Q: What is the target, and where does the binder sit?

A: It is TsaE, a tRNA threonylcarbamoyladenosine biosynthesis protein from unclassified Elusimicrobiota. The site combines partly hydrophobic strands, an acidic helical stretch and neighboring loops.

Q: The target sequence is: MIKPRKTCGSTGHALDDRVMVRTSDESSTLALGRRLGRLLRGWDVVCLYGDLGSGKTTLTRGLAQGLGSRSRVASPTFGLARVYRAKPWLIYHLDLYRVAPDQTRDIGLEEFVSDPKGICVVEWPEVGESYYPKDRLDVRLEHCRNGRTLKFKPRGPRGREILSGLGRS

The starting minibinder, with 82 residues, is: NKLVLKRLKEKEKKSNEFVKAFDAYEDAEENYPKGSPELKKAEADKQKAFADYMKAARAYHKADAEARASGEGGKDERYKRQ

Co-folded model of the target and the binder:
Amino acid sequence: MIKPRKTCGSTGHALDDRVMVRTSDESSTLALGRRLGRLLRGWDVVCLYGDLGSGKTTLTRGLAQGLGSRSRVASPTFGLARVYRAKPWLIYHLDLYRVAPDQTRDIGLEEFVSDPKGICVVEWPEVGESYYPKDRLDVRLEHCRNGRTLKFKPRGPRGREILSGLGRS
Amino acid sequence: NKLVLKRLKEKEKKSNEFVKAFDAYEDAEENYPKGSPELKKAEADKQKAFADYMKAARAYHKADAEARASGEGGKDERYKRQ
Repeated sequence: MIKPRKTCGSTGHALDDRVMVRTSDESSTLALGRRLGRLLRGWDVVCLYGDLGSGKTTLTRGLAQGLGSRSRVASPTFGLARVYRAKPWLIYHLDLYRVAPDQTRDIGLEEFVSDPKGICVVEWPEVGESYYPKDRLDVRLEHCRNGRTLKFKPRGPRGREILSGLGRS
Repeated sequence: NKLVLKRLKEKEKKSNEFVKAFDAYEDAEENYPKGSPELKKAEADKQKAFADYMKAARAYHKADAEARASGEGGKDERYKRQ
């Protein structure tokens, strides 16, 4: 994982500079989300790390828009998951902030990440780490002086494929 | 591996039913006002189809996990038991 910096412009020693993107406002984060969403397909898992207000739900909203969903996107409340339709896919939007380690099976995490029609977007993913596929995309969102820094870490060939499509050729 | 395949087929069937019910719910949302009987029924049908899918998915994962523990697994390695 790239060690995050608190200022924009951090570059990963072990990763190329395609893995860091800066956004200046909510609209830019939405637009980045739309670009990301257009690259996703069933089986994909995107884990979103970051503090409250770092833009995780905004990025998810953009992602759903890019997949063509008409669903209203909001942070999951009570029930821990929201499902959106983005033909031919389903989007499983999970928020594990209030989930204790022994509760992860009860919320159906294993079932969400294994649906071939499902694209999982997981906020606060740390407690469910053992359930996610190895080949996924991790995104860490951090505040910086003039916006947000998004650090992308592909965790295998599919993650690299997604990130490559997101970067410029 | 027969039980795993049977459960996988049932999971796939319920997944298809859920997306169909979800599509019907979105059509109803577009065509009927909030509180209408048509929208309420479509929402209830979607919720039932989702519950049925989750039940089938859990049954598949239990069978798959048991097969992997016995050395008969060979299914998708994209997730692991804790």

What kind of evidence is there for its variants?

A: Every structure here, and every rise, fall or lack of change in binding, is a computational estimate rather than a measurement. Each variant is compared with the baseline, the best design so far.

Q: How do asparagine in place of the binder's Lys11 and serine in place of Gln82 change affinity?

A: They probably lower it sharply. Lys11, on helix 1, hydrogen-bonds to target Ser114, while terminal Gln82 has no lasting contact. The variant cannot be placed reliably. Asparagine may be too short to reach, though neither mutation is tested alone.

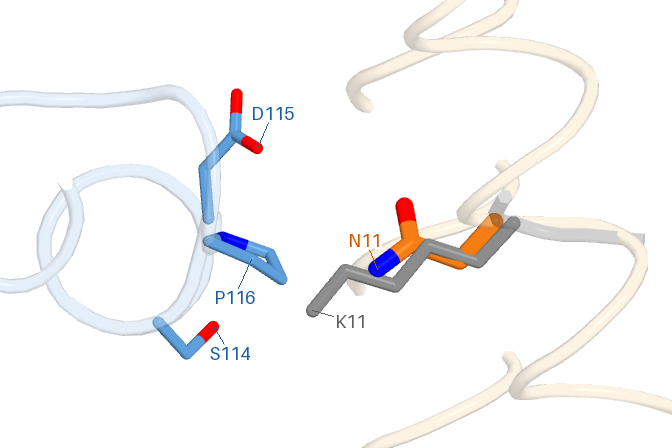
Asparagine (orange) in place of Lys11 (gray) is overlaid on the baseline complex, with target Ser114, Asp115 and Pro116 in blue. In every panel, a dashed line is a polar contact in that particular model; the description keeps to bonds found in a majority of the models.

Q: What happens to binding with leucine in place of Phe22?

A: It likely goes down. This helix 1 ring lies against target Val83, Tyr84, Arg85 and Leu90, whereas leucine reaches only Arg85. The smaller side chain apparently cannot cover the strand surface.

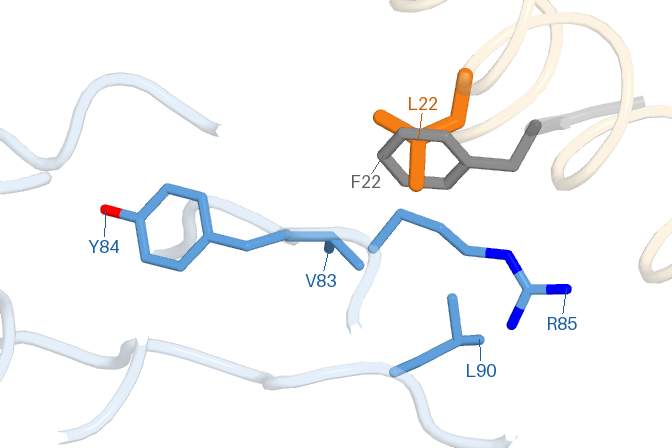
Leucine in place of Phe22 appears with target Val83, Tyr84, Arg85 and Leu90.

Q: If arginine in place of Ala65 were the only difference, would binding remain the same?

A: No, it is predicted to increase. Alanine, on helix 2, makes no stable contact, but arginine forms a salt bridge with target Glu110 and rests against Arg105. The binder shifts, and its Arg58 gains a hydrogen bond to the backbone of target Asp106. These gains seem to outweigh repulsion from Arg105, and this variant becomes the baseline.

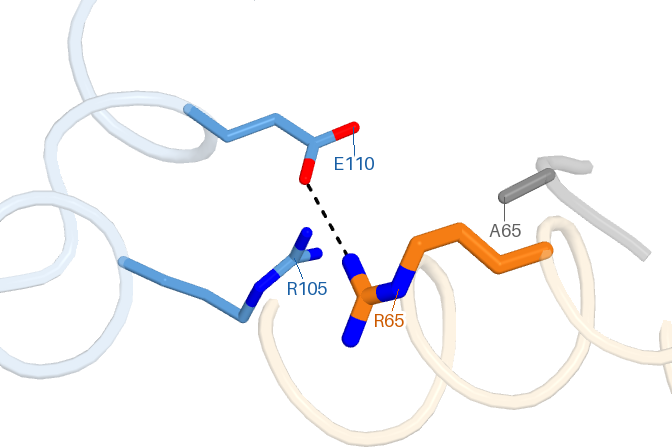
Arginine in place of Ala65 appears with target Arg105 and Glu110.

Q: Any binding penalty from tyrosine in place of Arg58?

A: Yes, a large predicted one. Besides bonding to the target backbone, this helix 2 arginine leans on target Glu111. With tyrosine, no dependable arrangement emerges, perhaps because a rigid, neutral ring suits this acidic stretch poorly.

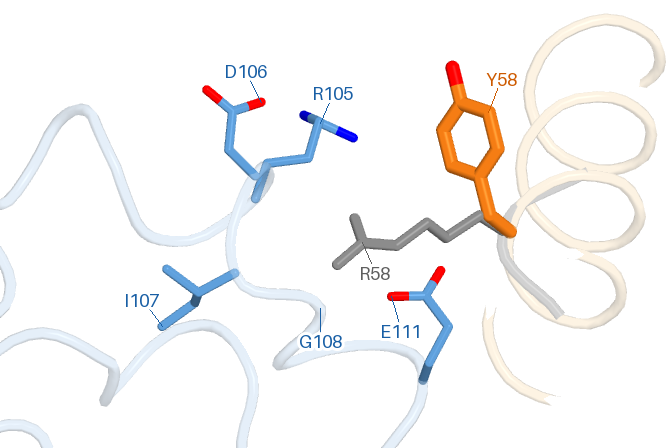
Tyrosine in place of Arg58 is overlaid on the baseline near target Arg105, Asp106 and Glu111.

Q: How would lysine in place of Arg58, with glycine in place of Ser70, change engagement?

A: They are expected to weaken it greatly, leaving the binder's placement uncertain. Lysine keeps the charge but lacks arginine's branched hydrogen-bonding group. Ser70 has no regular target contact, yet glycine could loosen helix 2, so either mutation may contribute.

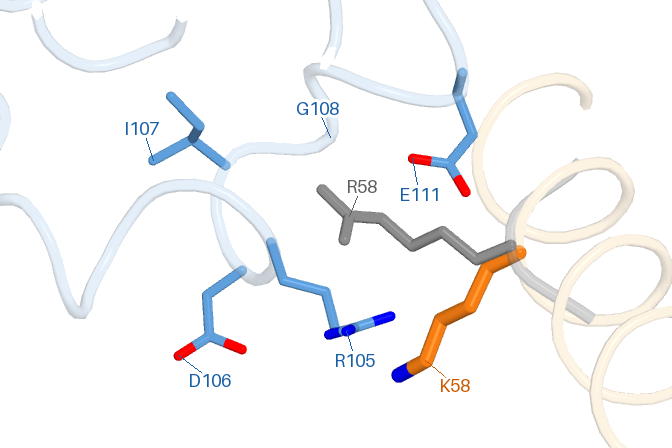
Lysine in place of Arg58 is superimposed on the baseline near target Arg105, Asp106 and Glu111.

Q: How do tyrosine in place of Lys11 and glutamate in place of Asp23 change affinity?

A: They probably lower it. Lys11 only grazes target Ser114 in this baseline, while tyrosine bonds to the backbone of Glu111 and Asp115. Glutamate keeps Asp23's salt bridge to target Arg85. However, the binder moves, and its Ser15 and Asn16 lose their hydrogen bonds to target Lys117. The new contacts may not repay those losses.

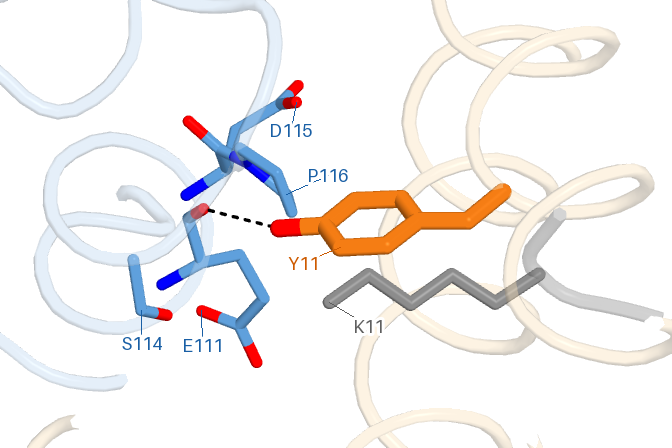
Tyrosine in place of Lys11 appears with target Glu111, Ser114, Asp115 and Pro116.

Q: What happens to binding with phenylalanine in place of Arg58?

A: It likely drops steeply, with no trustworthy model of the complex. Phenylalanine's side chain cannot make the hydrogen bond to target Asp106. All three replacements fit the idea that this position needs arginine's combination of reach, charge and hydrogen bonding.

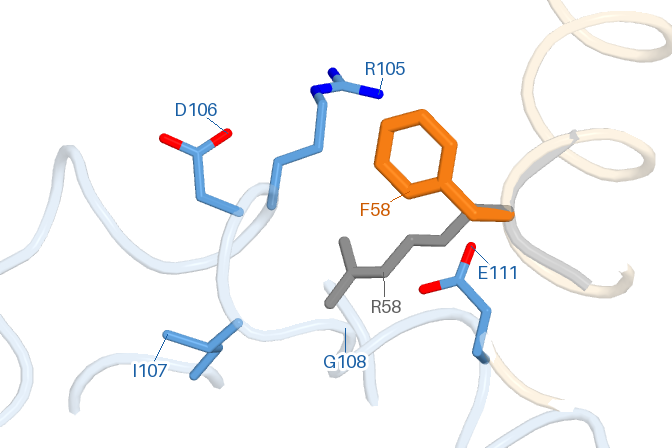
Phenylalanine in place of Arg58 is overlaid on the baseline near target Arg105, Asp106 and Glu111.

Q: With only valine in place of Arg81, would binding remain the same?

A: Yes, it is predicted to stay about level. Arg81, in the binder's tail, forms a salt bridge with target Glu110 that valine gives up. That bridge may be dispensable because binder Arg65 also pairs with Glu110. The baseline keeps Arg81.

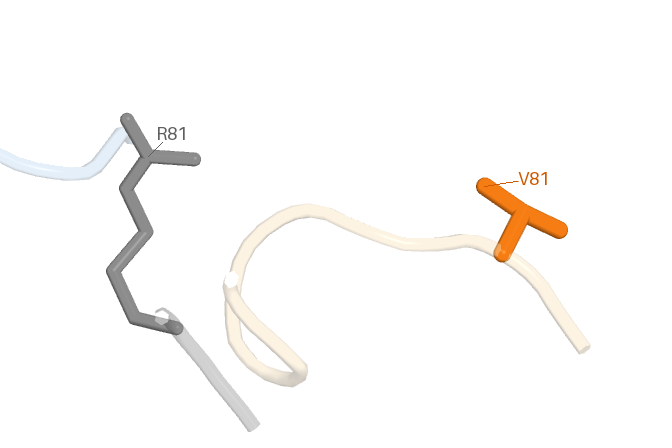
Valine in place of Arg81 is shown with the baseline binder overlaid and no target residue close enough to draw.

Q: Any penalty from phenylalanine in place of His61?

A: Yes, a heavy one is expected. His61, on helix 2, hydrogen-bonds to target Glu110 and Ser114 and sits against Glu111. The variant finds no convincing position, suggesting that a larger, nonpolar ring fits badly among these polar groups.

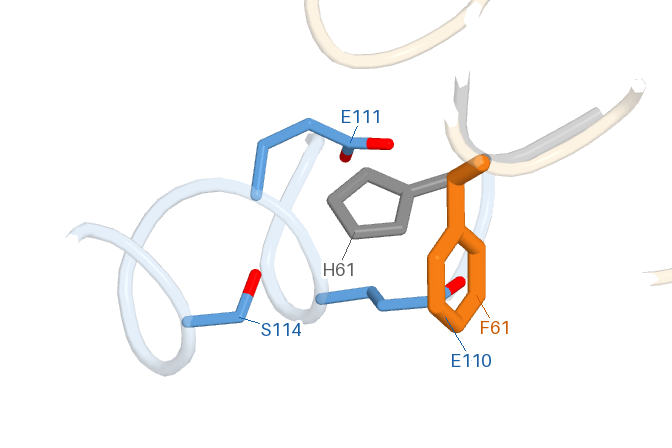
Phenylalanine in place of His61 is superimposed on the baseline beside target Glu110, Glu111 and Ser114.

Q: How would glutamine in place of His61 change engagement?

A: It likely weakens it, though less than phenylalanine does. Glutamine still touches both target glutamates and bonds to Ser114, but loses the hydrogen bond to Glu110. Polarity seems to replace only part of what histidine offers.

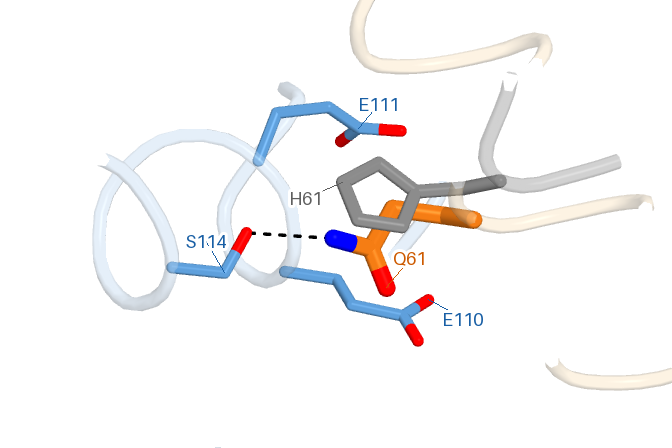
Glutamine in place of His61 appears with target Glu110, Glu111 and Ser114.

Q: How do phenylalanine in place of Tyr53 and valine in place of Lys75 change affinity?

A: They probably raise it, and both enter the baseline. On helix 2, Tyr53's hydrogen bond to target Asp115 gives way to simple packing. Position 75, on helix 3, has no persistent contact either way. Binder Arg58 also loses its contact with target Glu111, and binder His61 its bond to Ser114. The contacts do not explain the gain, and neither mutation can be credited alone.

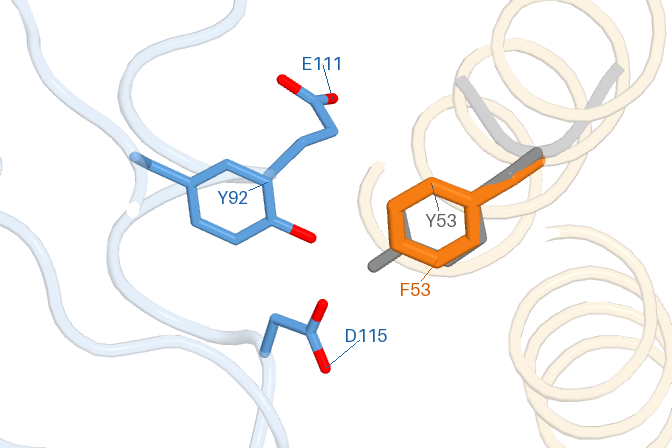
Phenylalanine in place of Tyr53 appears with target Tyr92, Glu111 and Asp115.

Q: What happens to binding with aspartate in place of Ala57?

A: It likely falls a long way. This helix 2 alanine nestles against target Glu111, and the variant has no clear bound arrangement. Aspartate plausibly adds both crowding and charge repulsion.

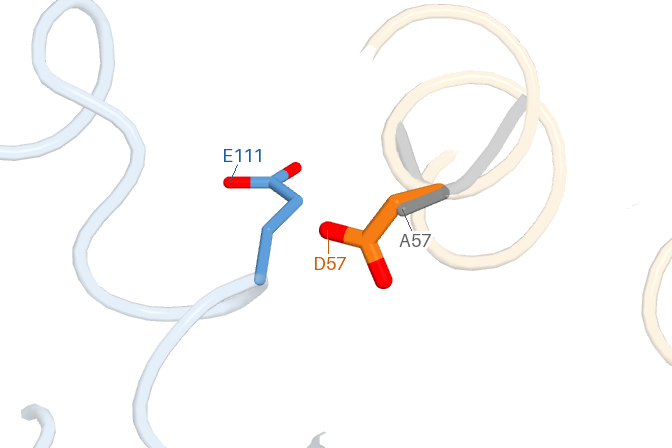
Aspartate in place of Ala57 is overlaid on the baseline beside target Glu111.

Q: If lysine in place of Ala57 were the only difference, would binding remain the same?

A: No, it is predicted to decrease greatly. Lysine still touches target Glu111 but forms no salt bridge, while binder Lys11 and Ser15 lose their bonds to target Ser114 and Lys117. Since both charges fare badly, limited room is the likelier explanation.

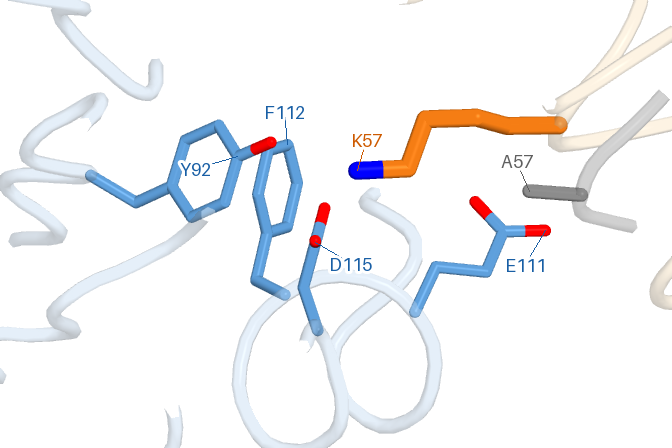
Lysine in place of Ala57 appears with target Tyr92, Glu111, Phe112 and Asp115.

Q: Any penalty from tryptophan in place of Met54?

A: Yes, a severe predicted one. Met54, on helix 2, fits against target Glu111 and Phe112. With tryptophan the complex becomes uncertain, possibly because its bulky rings cannot fit where flexible methionine does.

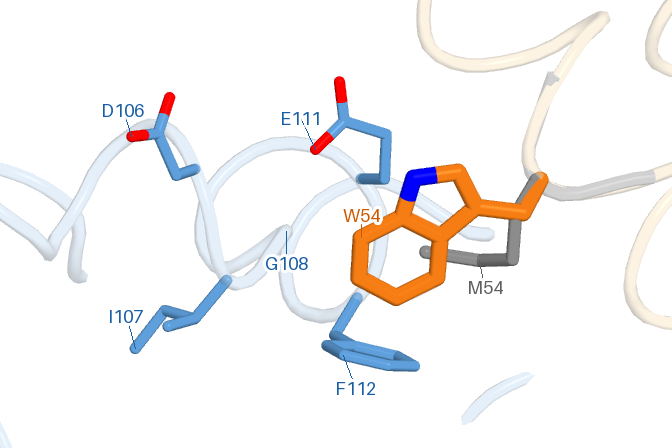
Tryptophan in place of Met54 is superimposed on the baseline near target Gly108, Glu111 and Phe112.

Q: How would asparagine in place of Lys80 change engagement?

A: It probably leaves it about unchanged. Lys80, on helix 3, rests on target Trp43, and asparagine lets that contact go, so it appears to contribute little. The baseline keeps Lys80.

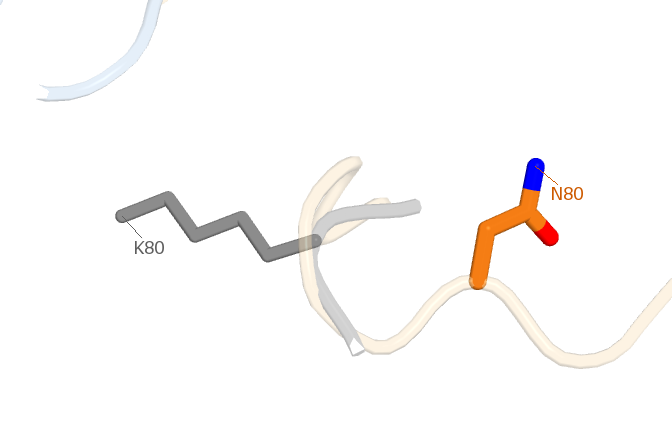
Asparagine in place of Lys80 is shown with the baseline binder overlaid and no target residue within drawing range.

Q: How does tyrosine in place of Asp23 change affinity?

A: It probably lowers it sharply. Asp23, on helix 1, pairs with target Arg85, and the variant lacks a reliable placement. Tyrosine removes the charge and adds bulk, either of which could matter.

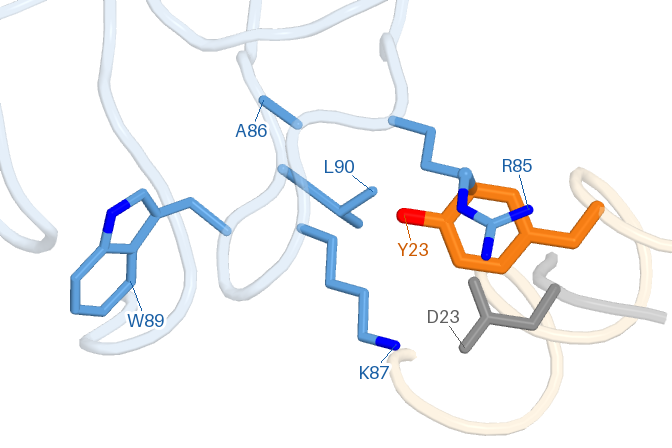
Tyrosine in place of Asp23 is overlaid on the baseline near target Arg85, Lys87 and Leu90.

Q: Which design is best overall?

A: The one with arginine in place of Ala65, phenylalanine in place of Tyr53 and valine in place of Lys75. Its interface is confidently modelled, and it is predicted to bind far better than the start.

Its sequence is: NKLVLKRLKEKEKKSNEFVKAFDAYEDAEENYPKGSPELKKAEADKQKAFADFMKAARAYHKADREARASGEGGVDERYKRQ

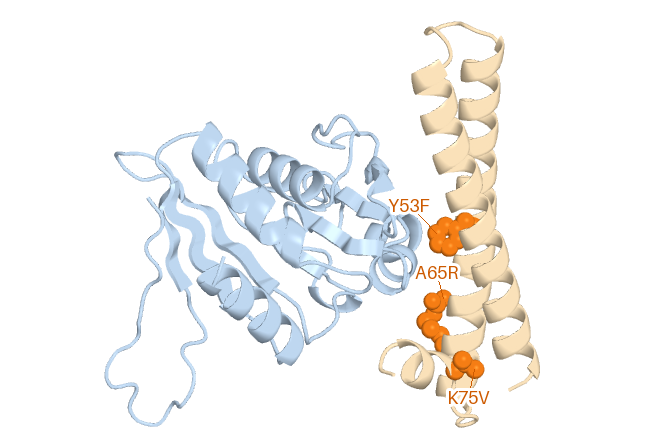
The final complex shows the target in pale blue and the binder in pale orange, with side chains that differ from the start as orange spheres.

Q: What does this target want from a binder?

A: On helix 1, the predictions favor a broad aromatic ring at 22, which joins Phe18 over target Val83 and Leu90, and an acid at 23 facing target Arg85. They also favor keeping Lys11 near target Ser114, though that evidence comes from paired mutations.

On helix 2, facing the target's acidic stretch, they favor flexible methionine at 54, small alanine at 57, arginine at 58 for the target backbone, histidine at 61 and arginine at 65 for target Glu110. Phe53 and Val75 are supported only together, while the contacts at 80 and 81 each look optional.

The predictions argue against shrinking the binder's Phe22, putting a larger, charged residue at 57, or introducing bulky rings at 23, 54, 58 or 61.